Client: The target is a SnoaL-like domain-containing protein from leotiomyceta.

Target sequence: MGYNIESTEWPAIAMSTEAKTLIETFFTLMDDPSDGVGDKLADEIFTHDGILCGGLGVAVGTTEIRKCRQNAWDLIKIRRHVVKKVYVHDKDAMDLLLIGNAEMVLANEKSISGEFTARILFSNGIDQKKRIQTYQVWSDSAPMREALQAGSE

Starting binder: MRRERLSVEEAEELLRRALRDRLSEEVTAEFVRQLLGRFGRSPSIILTVLESFERQVGDRRLTDAEGRRLLESVVEDAVDAIIERIEH

Computed backbone of the complex, before any changes:
Amino acid sequence: MGYNIESTEWPAIAMSTEAKTLIETFFTLMDDPSDGVGDKLADEIFTHDGILCGGLGVAVGTTEIRKCRQNAWDLIKIRRHVVKKVYVHDKDAMDLLLIGNAEMVLANEKSISGEFTARILFSNGIDQKKRIQTYQVWSDSAPMREALQAGSE
Amino acid sequence: MRRERLSVEEAEELLRRALRDRLSEEVTAEFVRQLLGRFGRSPSIILTVLESFERQVGDRRLTDAEGRRLLESVVEDAVDAIIERIEH
């Protein structure tokens, strides 16, 4: 396991290796600046009608999810998401909340960090593989706002 | 549709040109230095800043004092637009 989930506190209900790997792969892709991440999110991670809500913007379905990372690195040089704790709503562990920490280095070289909370709803795709149907995140924008407003000085 | 990307140099030139149309050369240079220092040299971000500047100024030519006062307002508007657009 990589850094995204190596220290995660998992719930008492046993989560499958498939689910844990999917969570890890999703956050690995969100931290990955390379071309092709949008294709992997759309084709391998989300269902065809998936919802990726990364803030105030929402990507719905394969076409929008494929494009959702086009400008993700315009302001941000480095992202590092760590999942700290996972809570499940249902006995099948298909609907969960998590608490994580995100560290970022901005294009102006400032570093910020902060906790975030996210909801993940799983579903099975047409190929019967587990996929994310909905991802939604909540976080405090104040660290980013302060870092951008403070300037290079 | 064909996707188009501006280079950093093209985006910077668009910004500089718009600033020079409204500000003295001295204030234009200060704006560019301050804006690039705060936001870095991303074409998409530079264009967001340019949109904020044009929204606030329109076609007006500003005095140096007016231009210097405007910088923080342009920064605030651009930060709002950036945060709304970018998550994580």

Consultant: The structures and binding effects here are all model predictions, so experiments might disagree.

Client: Is binding lost with the binder mutations arginine 38 to lysine, aspartate 80 to asparagine and arginine 85 to asparagine?

Consultant: No, it's predicted to be preserved. Lys38 keeps the arginine's contacts with target Asn108, Gln149 and Gly151. In helix 4, Asn80 trades a salt bridge to target Arg145 for a hydrogen bond, while position 85 stays off the interface. The starting binder remains the working design.

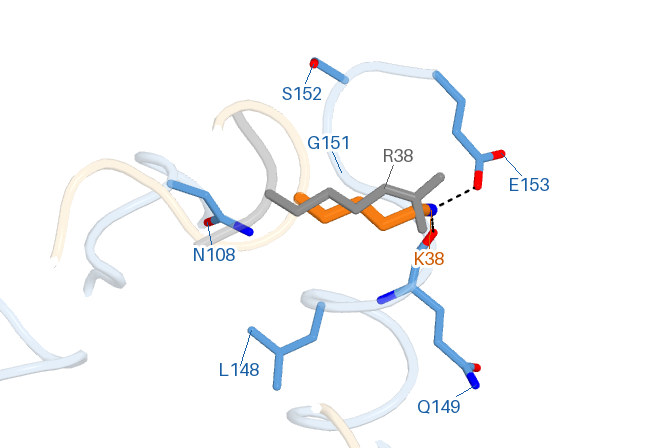
Arginine 38 to lysine near target Asn108, Gln149 and Gly151, with the old side chain gray, the new one orange and the target blue. Only one of the repeated predictions is pictured each time, with dashes for its possible hydrogen bonds; some don't hold up in repeat predictions, and the text doesn't count them.

Client: How would binding shift with histidine 88 to phenylalanine?

Consultant: It would probably not shift. The binder's last residue leaves target Val137 for Met104, and its backbone hydrogen-bonds to target Gly54 and His81. That exchange seems to break even, so it isn't kept.

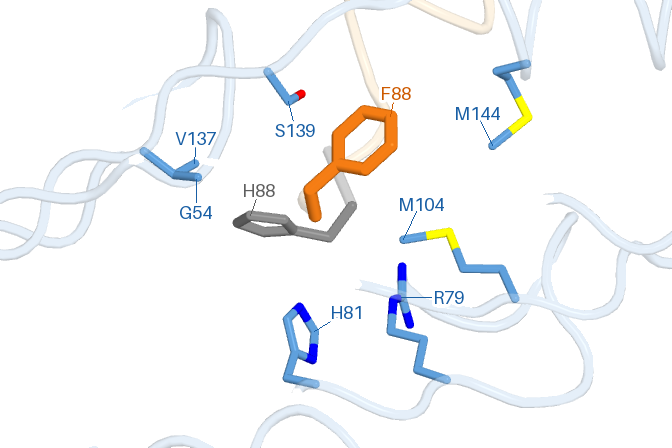
Histidine 88 to phenylalanine, with target Gly54, His81, Met104 and Val137.

Client: Does arginine 33 to proline, with valine 75 to alanine and glutamate 84 to histidine, gain or lose affinity?

Consultant: It loses predicted affinity. His84 rests against target Leu56 as the glutamate does, and the other positions make no lasting contact. The interface doesn't explain it, though proline may disrupt the binder's helix 2.

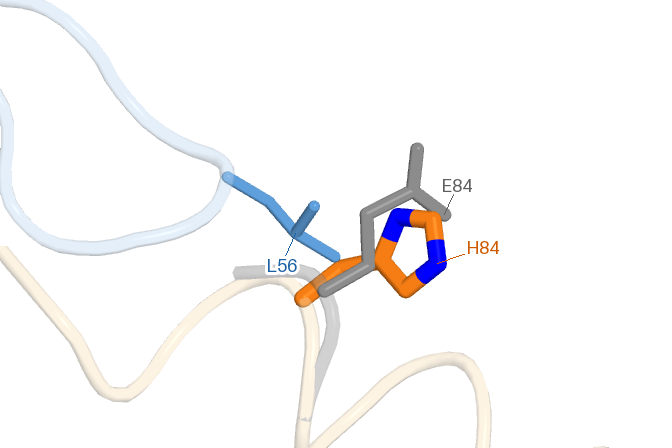
Glutamate 84 to histidine beside target Leu56.

Client: True or false: arginine 3 to serine changes binding very little.

Consultant: True, as modelled. Arg3, in the binder's opening loop, only grazes target Gln70, so serine probably gives up little by losing that contact. The working design stays.

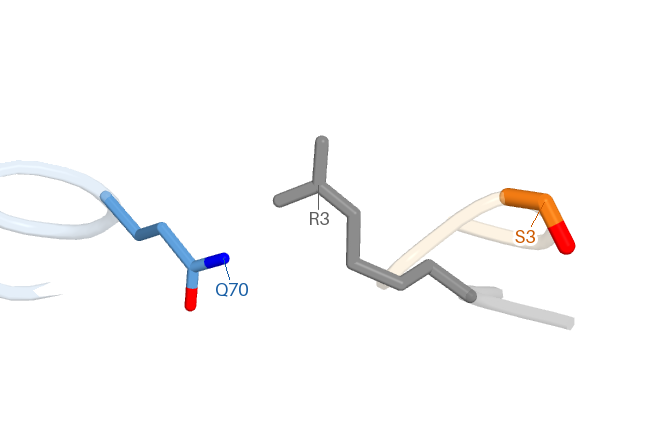
Arginine 3 to serine, with target Gln70.

Client: I'm considering ordering isoleucine 83 to glycine, glutamate 84 to glutamine and glutamate 87 to leucine. Does that mutant bind better or worse?

Consultant: Worse; predicted binding drops. Gly83 has no side chain to lay against target Ser141, Met144 and Arg145. Gln84 leaves target Leu56, Leu87 loses the backbone hydrogen bond to target Arg79, and the binder shifts position. Any of these losses could contribute.

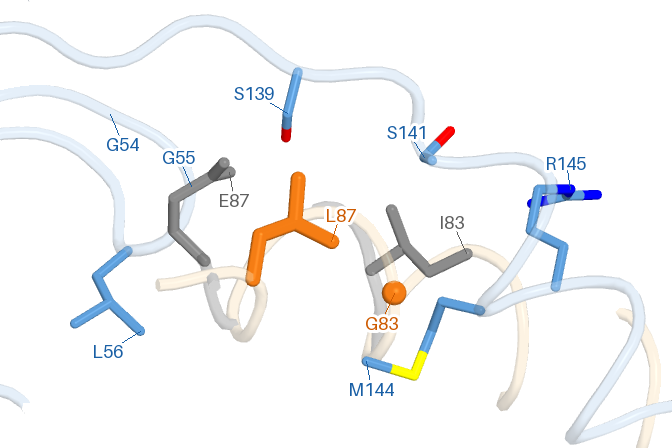
Glutamate 87 to leucine and isoleucine 83 to glycine, with target Gly54, Ser141, Met144 and Arg145.

Client: Is binding lost with glycine 37 to glutamine?

Consultant: No, it's expected to hold. At this helix 2 position, glycine brushes target Asn108 and Ser152, and glutamine brushes Asn108 and Glu153. The longer side chain finds no firm partner and isn't kept.

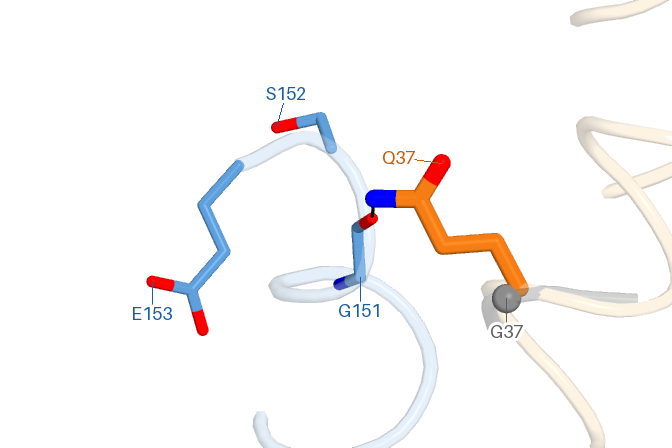
Glycine 37 to glutamine near target Ser152 and Glu153.

Client: How would binding shift with arginine 38 to proline and glutamate 87 to aspartate?

Consultant: It would likely weaken. Pro38 keeps the backbone bond to target Asn108 but loses the hydrogen bond to target Gln149. The shorter Asp87 loses its backbone bond to target Arg79. Both positions may need reach, though their effects can't be separated.

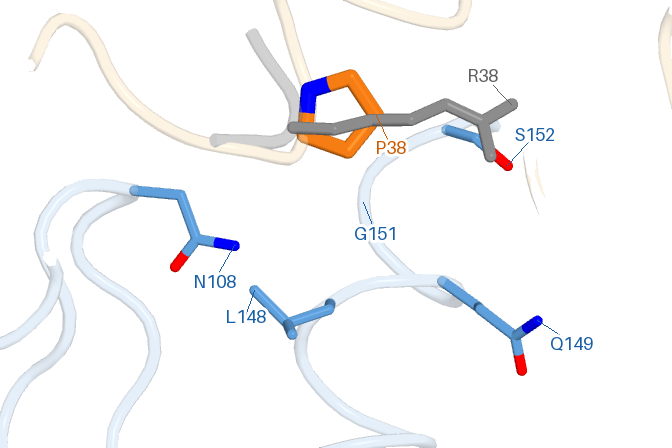
Arginine 38 to proline, with target Asn108, Gln149, Gly151 and Ser152.

Client: Does arginine 3 to asparagine gain or lose affinity?

Consultant: Neither, by prediction. Like serine, asparagine drops the faint contact with target Gln70, which again seems dispensable. Arg3 stays.

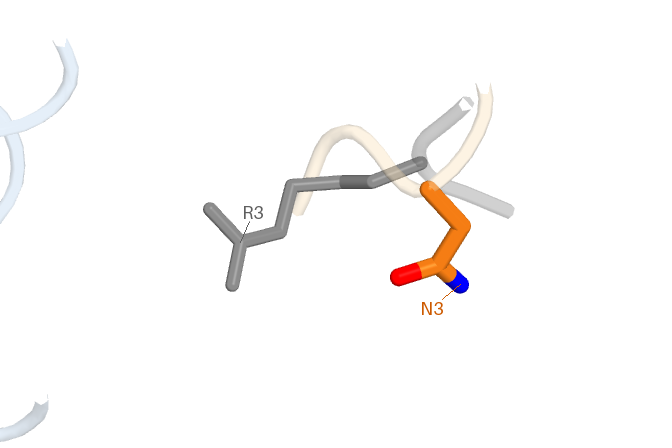
Arginine 3 to asparagine, with the old binder overlaid on the new pose and no target residue close enough to draw.

Client: True or false: valine 79 to isoleucine with histidine 88 to phenylalanine changes binding very little.

Consultant: False; predicted binding improves. Ile79 puts a larger hydrophobic side chain against valine's partners, target Arg145, Leu148 and Gln149. Phe88 now nestles among target Ala102, Met104, Phe116, Val137 and Ser139, a largely nonpolar pocket that suits its ring, with backbone bonds to target Gly54, Arg79 and His81. Phe88 alone makes no difference and Ile79 is untested alone, so the gain may need both. This becomes the working design.

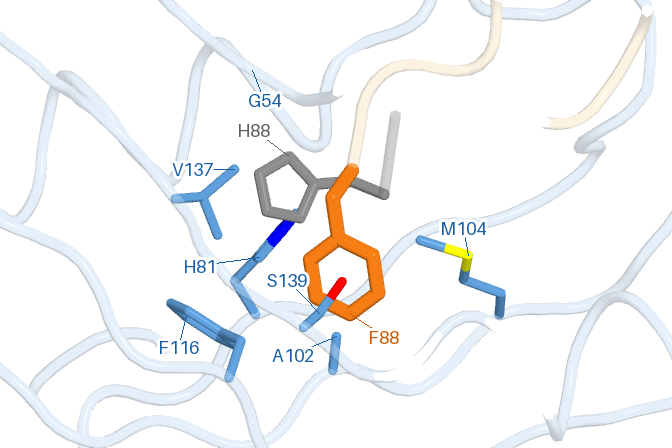
Histidine 88 to phenylalanine among target Ala102, Met104, Phe116, Val137 and Ser139.

Client: Would isoleucine 83 to tryptophan, glutamate 84 to glycine and glutamate 87 to aspartate bind better or worse?

Consultant: Worse, in the predictions. Bulky Trp83 reaches target Leu56 and Ser141 but leaves Arg145, and Gly84 only skims Leu56. Asp87 bonds to Leu56's backbone, giving up glutamate's salt bridge to target Arg69 and backbone bond to target Arg79. Binder Phe88 also loses its bonds to Gly54 and Arg79, suggesting a poorly seated tail.

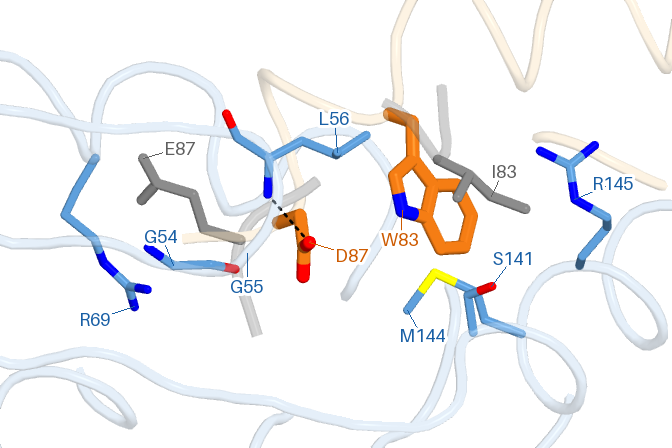
Glutamate 87 to aspartate and isoleucine 83 to tryptophan, with target Leu56, Arg69, Met144 and Arg145.

Client: Is binding lost with phenylalanine 39 to tyrosine, glutamate 87 to asparagine and phenylalanine 88 to lysine?

Consultant: Yes, modelled binding declines. Tyr39 moves from target Leu148 to Leu75, Asn87 loses glutamate's contacts, and Lys88 leaves the pocket, where a charge is probably unwelcome. The binder shifts, and its Arg38 lets go of the target too.

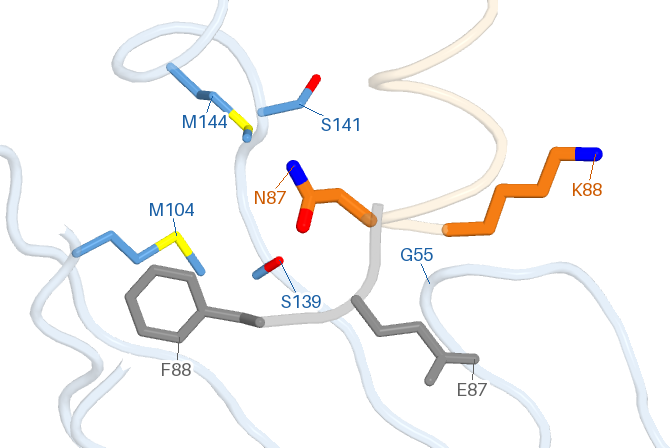
Phenylalanine 88 to lysine and glutamate 87 to asparagine, with the old binder overlaid on the new pose, near target Gly55, Met104 and Ser139.

Client: How would binding shift with serine 44 to arginine?

Consultant: It would probably strengthen. Ser44, in helix 3, hydrogen-bonds to target Asp74. Arginine makes that a salt bridge and also lies against target Asn71, so its charge and length plausibly explain the gain. Arg44 joins the working design.

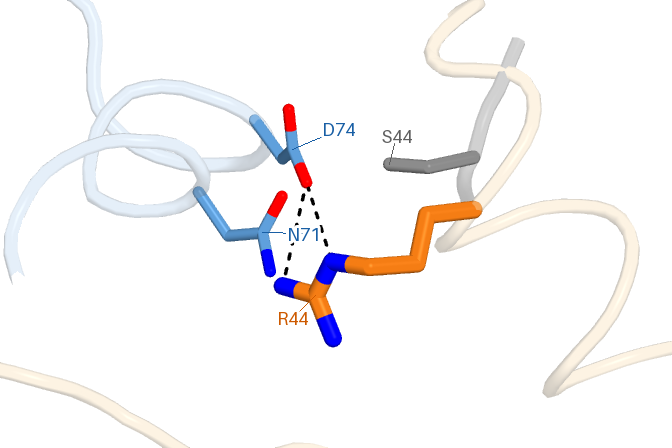
Serine 44 to arginine beside target Asn71 and Asp74.

Client: Does methionine 1 to leucine, with arginine 2 to phenylalanine and isoleucine 79 to threonine, gain or lose affinity?

Consultant: It loses a great deal of predicted affinity. The binder's first two residues give up only glancing contacts around target Asp35. Thr79 keeps isoleucine's partners but is smaller and polar, probably a poorer match for target Leu148, and binder Glu76 loses its hydrogen bond to target Gln149. No mutation can be singled out.

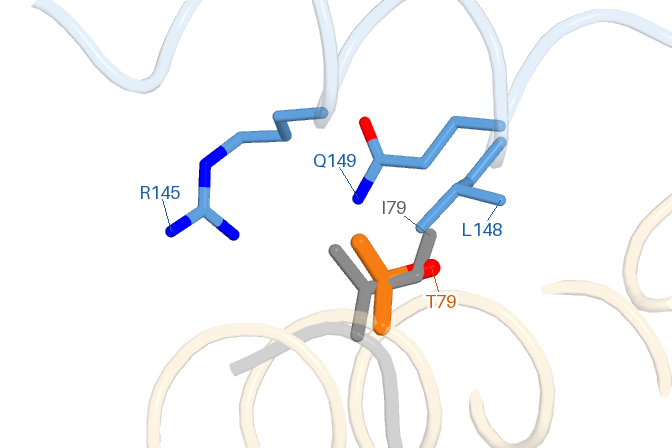
Isoleucine 79 to threonine, with target Arg145, Leu148 and Gln149.

Client: True or false: isoleucine 83 to methionine changes binding very little.

Consultant: False; computed binding deteriorates. Methionine meets the same target Ser141, Met144 and Arg145, though binder Glu84 loses touch with target Leu56. Isoleucine's stiffer, branched shape may fit this spot better.

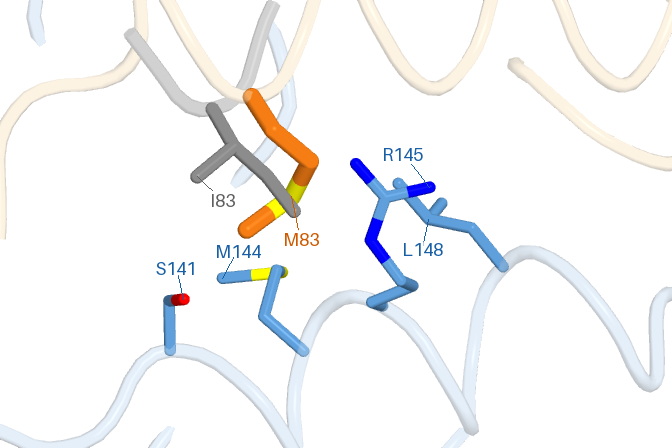
Isoleucine 83 to methionine, with target Ser141, Met144 and Arg145.

Client: Would valine 27 to glutamine, glycine 37 to serine and serine 42 to asparagine bind better or worse?

Consultant: Better; predicted binding improves. Where glycine only grazes the target, Ser37 hydrogen-bonds to target Ser152 through both backbone and side chain. Asn42 keeps serine's hydrogen bond to target Asp74, and position 27 stays off the interface. Binder Glu76 also gains a salt bridge to target Arg145. Ser37 is a plausible contributor but isn't tested alone. All three enter the working design.

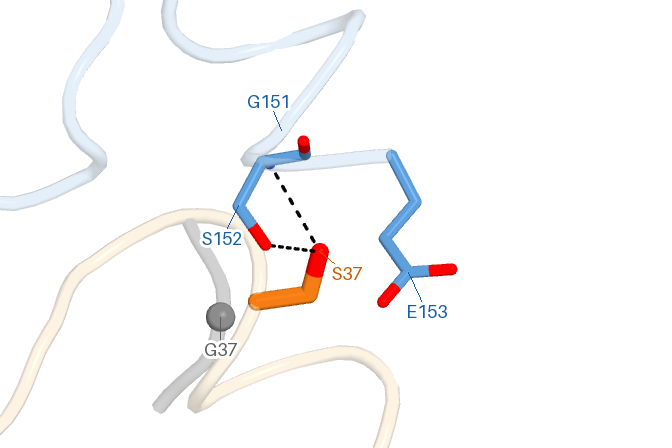
Glycine 37 to serine, with target Gly151, Ser152 and Glu153.

Client: Is binding lost with glutamate 12 to isoleucine and glutamine 34 to glycine?

Consultant: Yes, it's predicted to fall steeply. Neither original residue holds the target, and Gly34 only brushes target Ser152. Yet binder Ser37 loses its bonds to Ser152's backbone. Glycine may loosen helix 2, or isoleucine may disturb helix 1.

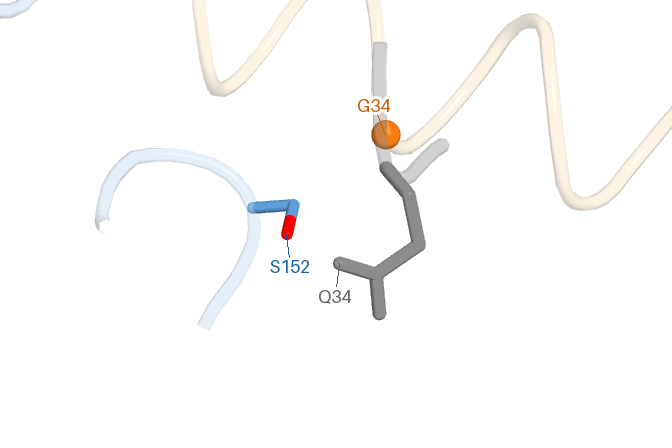
Glutamine 34 to glycine near target Ser152.

Client: How would binding shift with glutamate 30 to arginine?

Consultant: It would likely weaken a great deal. Neither side chain has a lasting target contact from this helix 2 position. Distant binder Phe88 loses target Ala102, Phe116 and Val137, but the contacts don't reveal why a charge reversal here would do that.

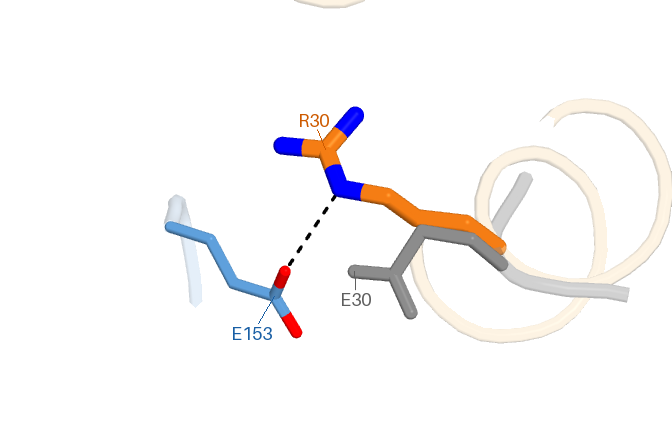
Glutamate 30 to arginine, with target Glu153.

Client: Which design comes out best overall?

Consultant: The working design with Gln27, Ser37, Asn42, Arg44, Ile79 and Phe88. It has a confidently modelled interface and is predicted to bind far better than the starting binder.

Final sequence: MRRERLSVEEAEELLRRALRDRLSEEQTAEFVRQLLSRFGRNPRIILTVLESFERQVGDRRLTDAEGRRLLESVVEDAIDAIIERIEF

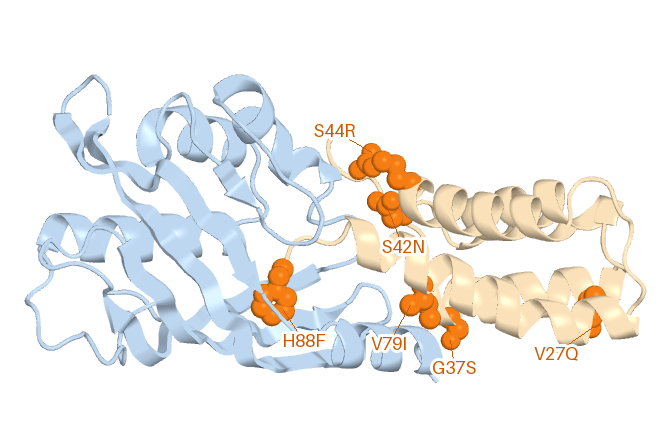
The final complex, with the target pale blue, the binder pale orange and side chains that differ from the start as orange spheres.

Client: What does this target want from a binder?

Consultant: The predictions favor branched hydrophobic side chains, Ile79 and Ile83, against the target helix bearing Met144, Arg145 and Leu148. Binder Phe39 also covers Leu148, while acidic Glu76 and Asp80 pair with Arg145. At the tail, they favor a long acid at 87 to reach target Arg69 and, together with Ile79, an aromatic ring at 88 for the pocket around target Met104 and Phe116.

Elsewhere they favor polar partners: arginine at 44 and a hydrogen-bonding residue at 42 for target Asp74, a small hydroxyl at 37 for target Ser152, and a long basic residue at 38 by target Gln149.

They disfavor methionine at 83 and arginine at 30, even though 30 lies off the interface. On weaker evidence from combined mutations, avoid proline or glycine substitutions within helices, a polar residue at 79, great bulk at 83, a shorter side chain at 87 and lysine at 88.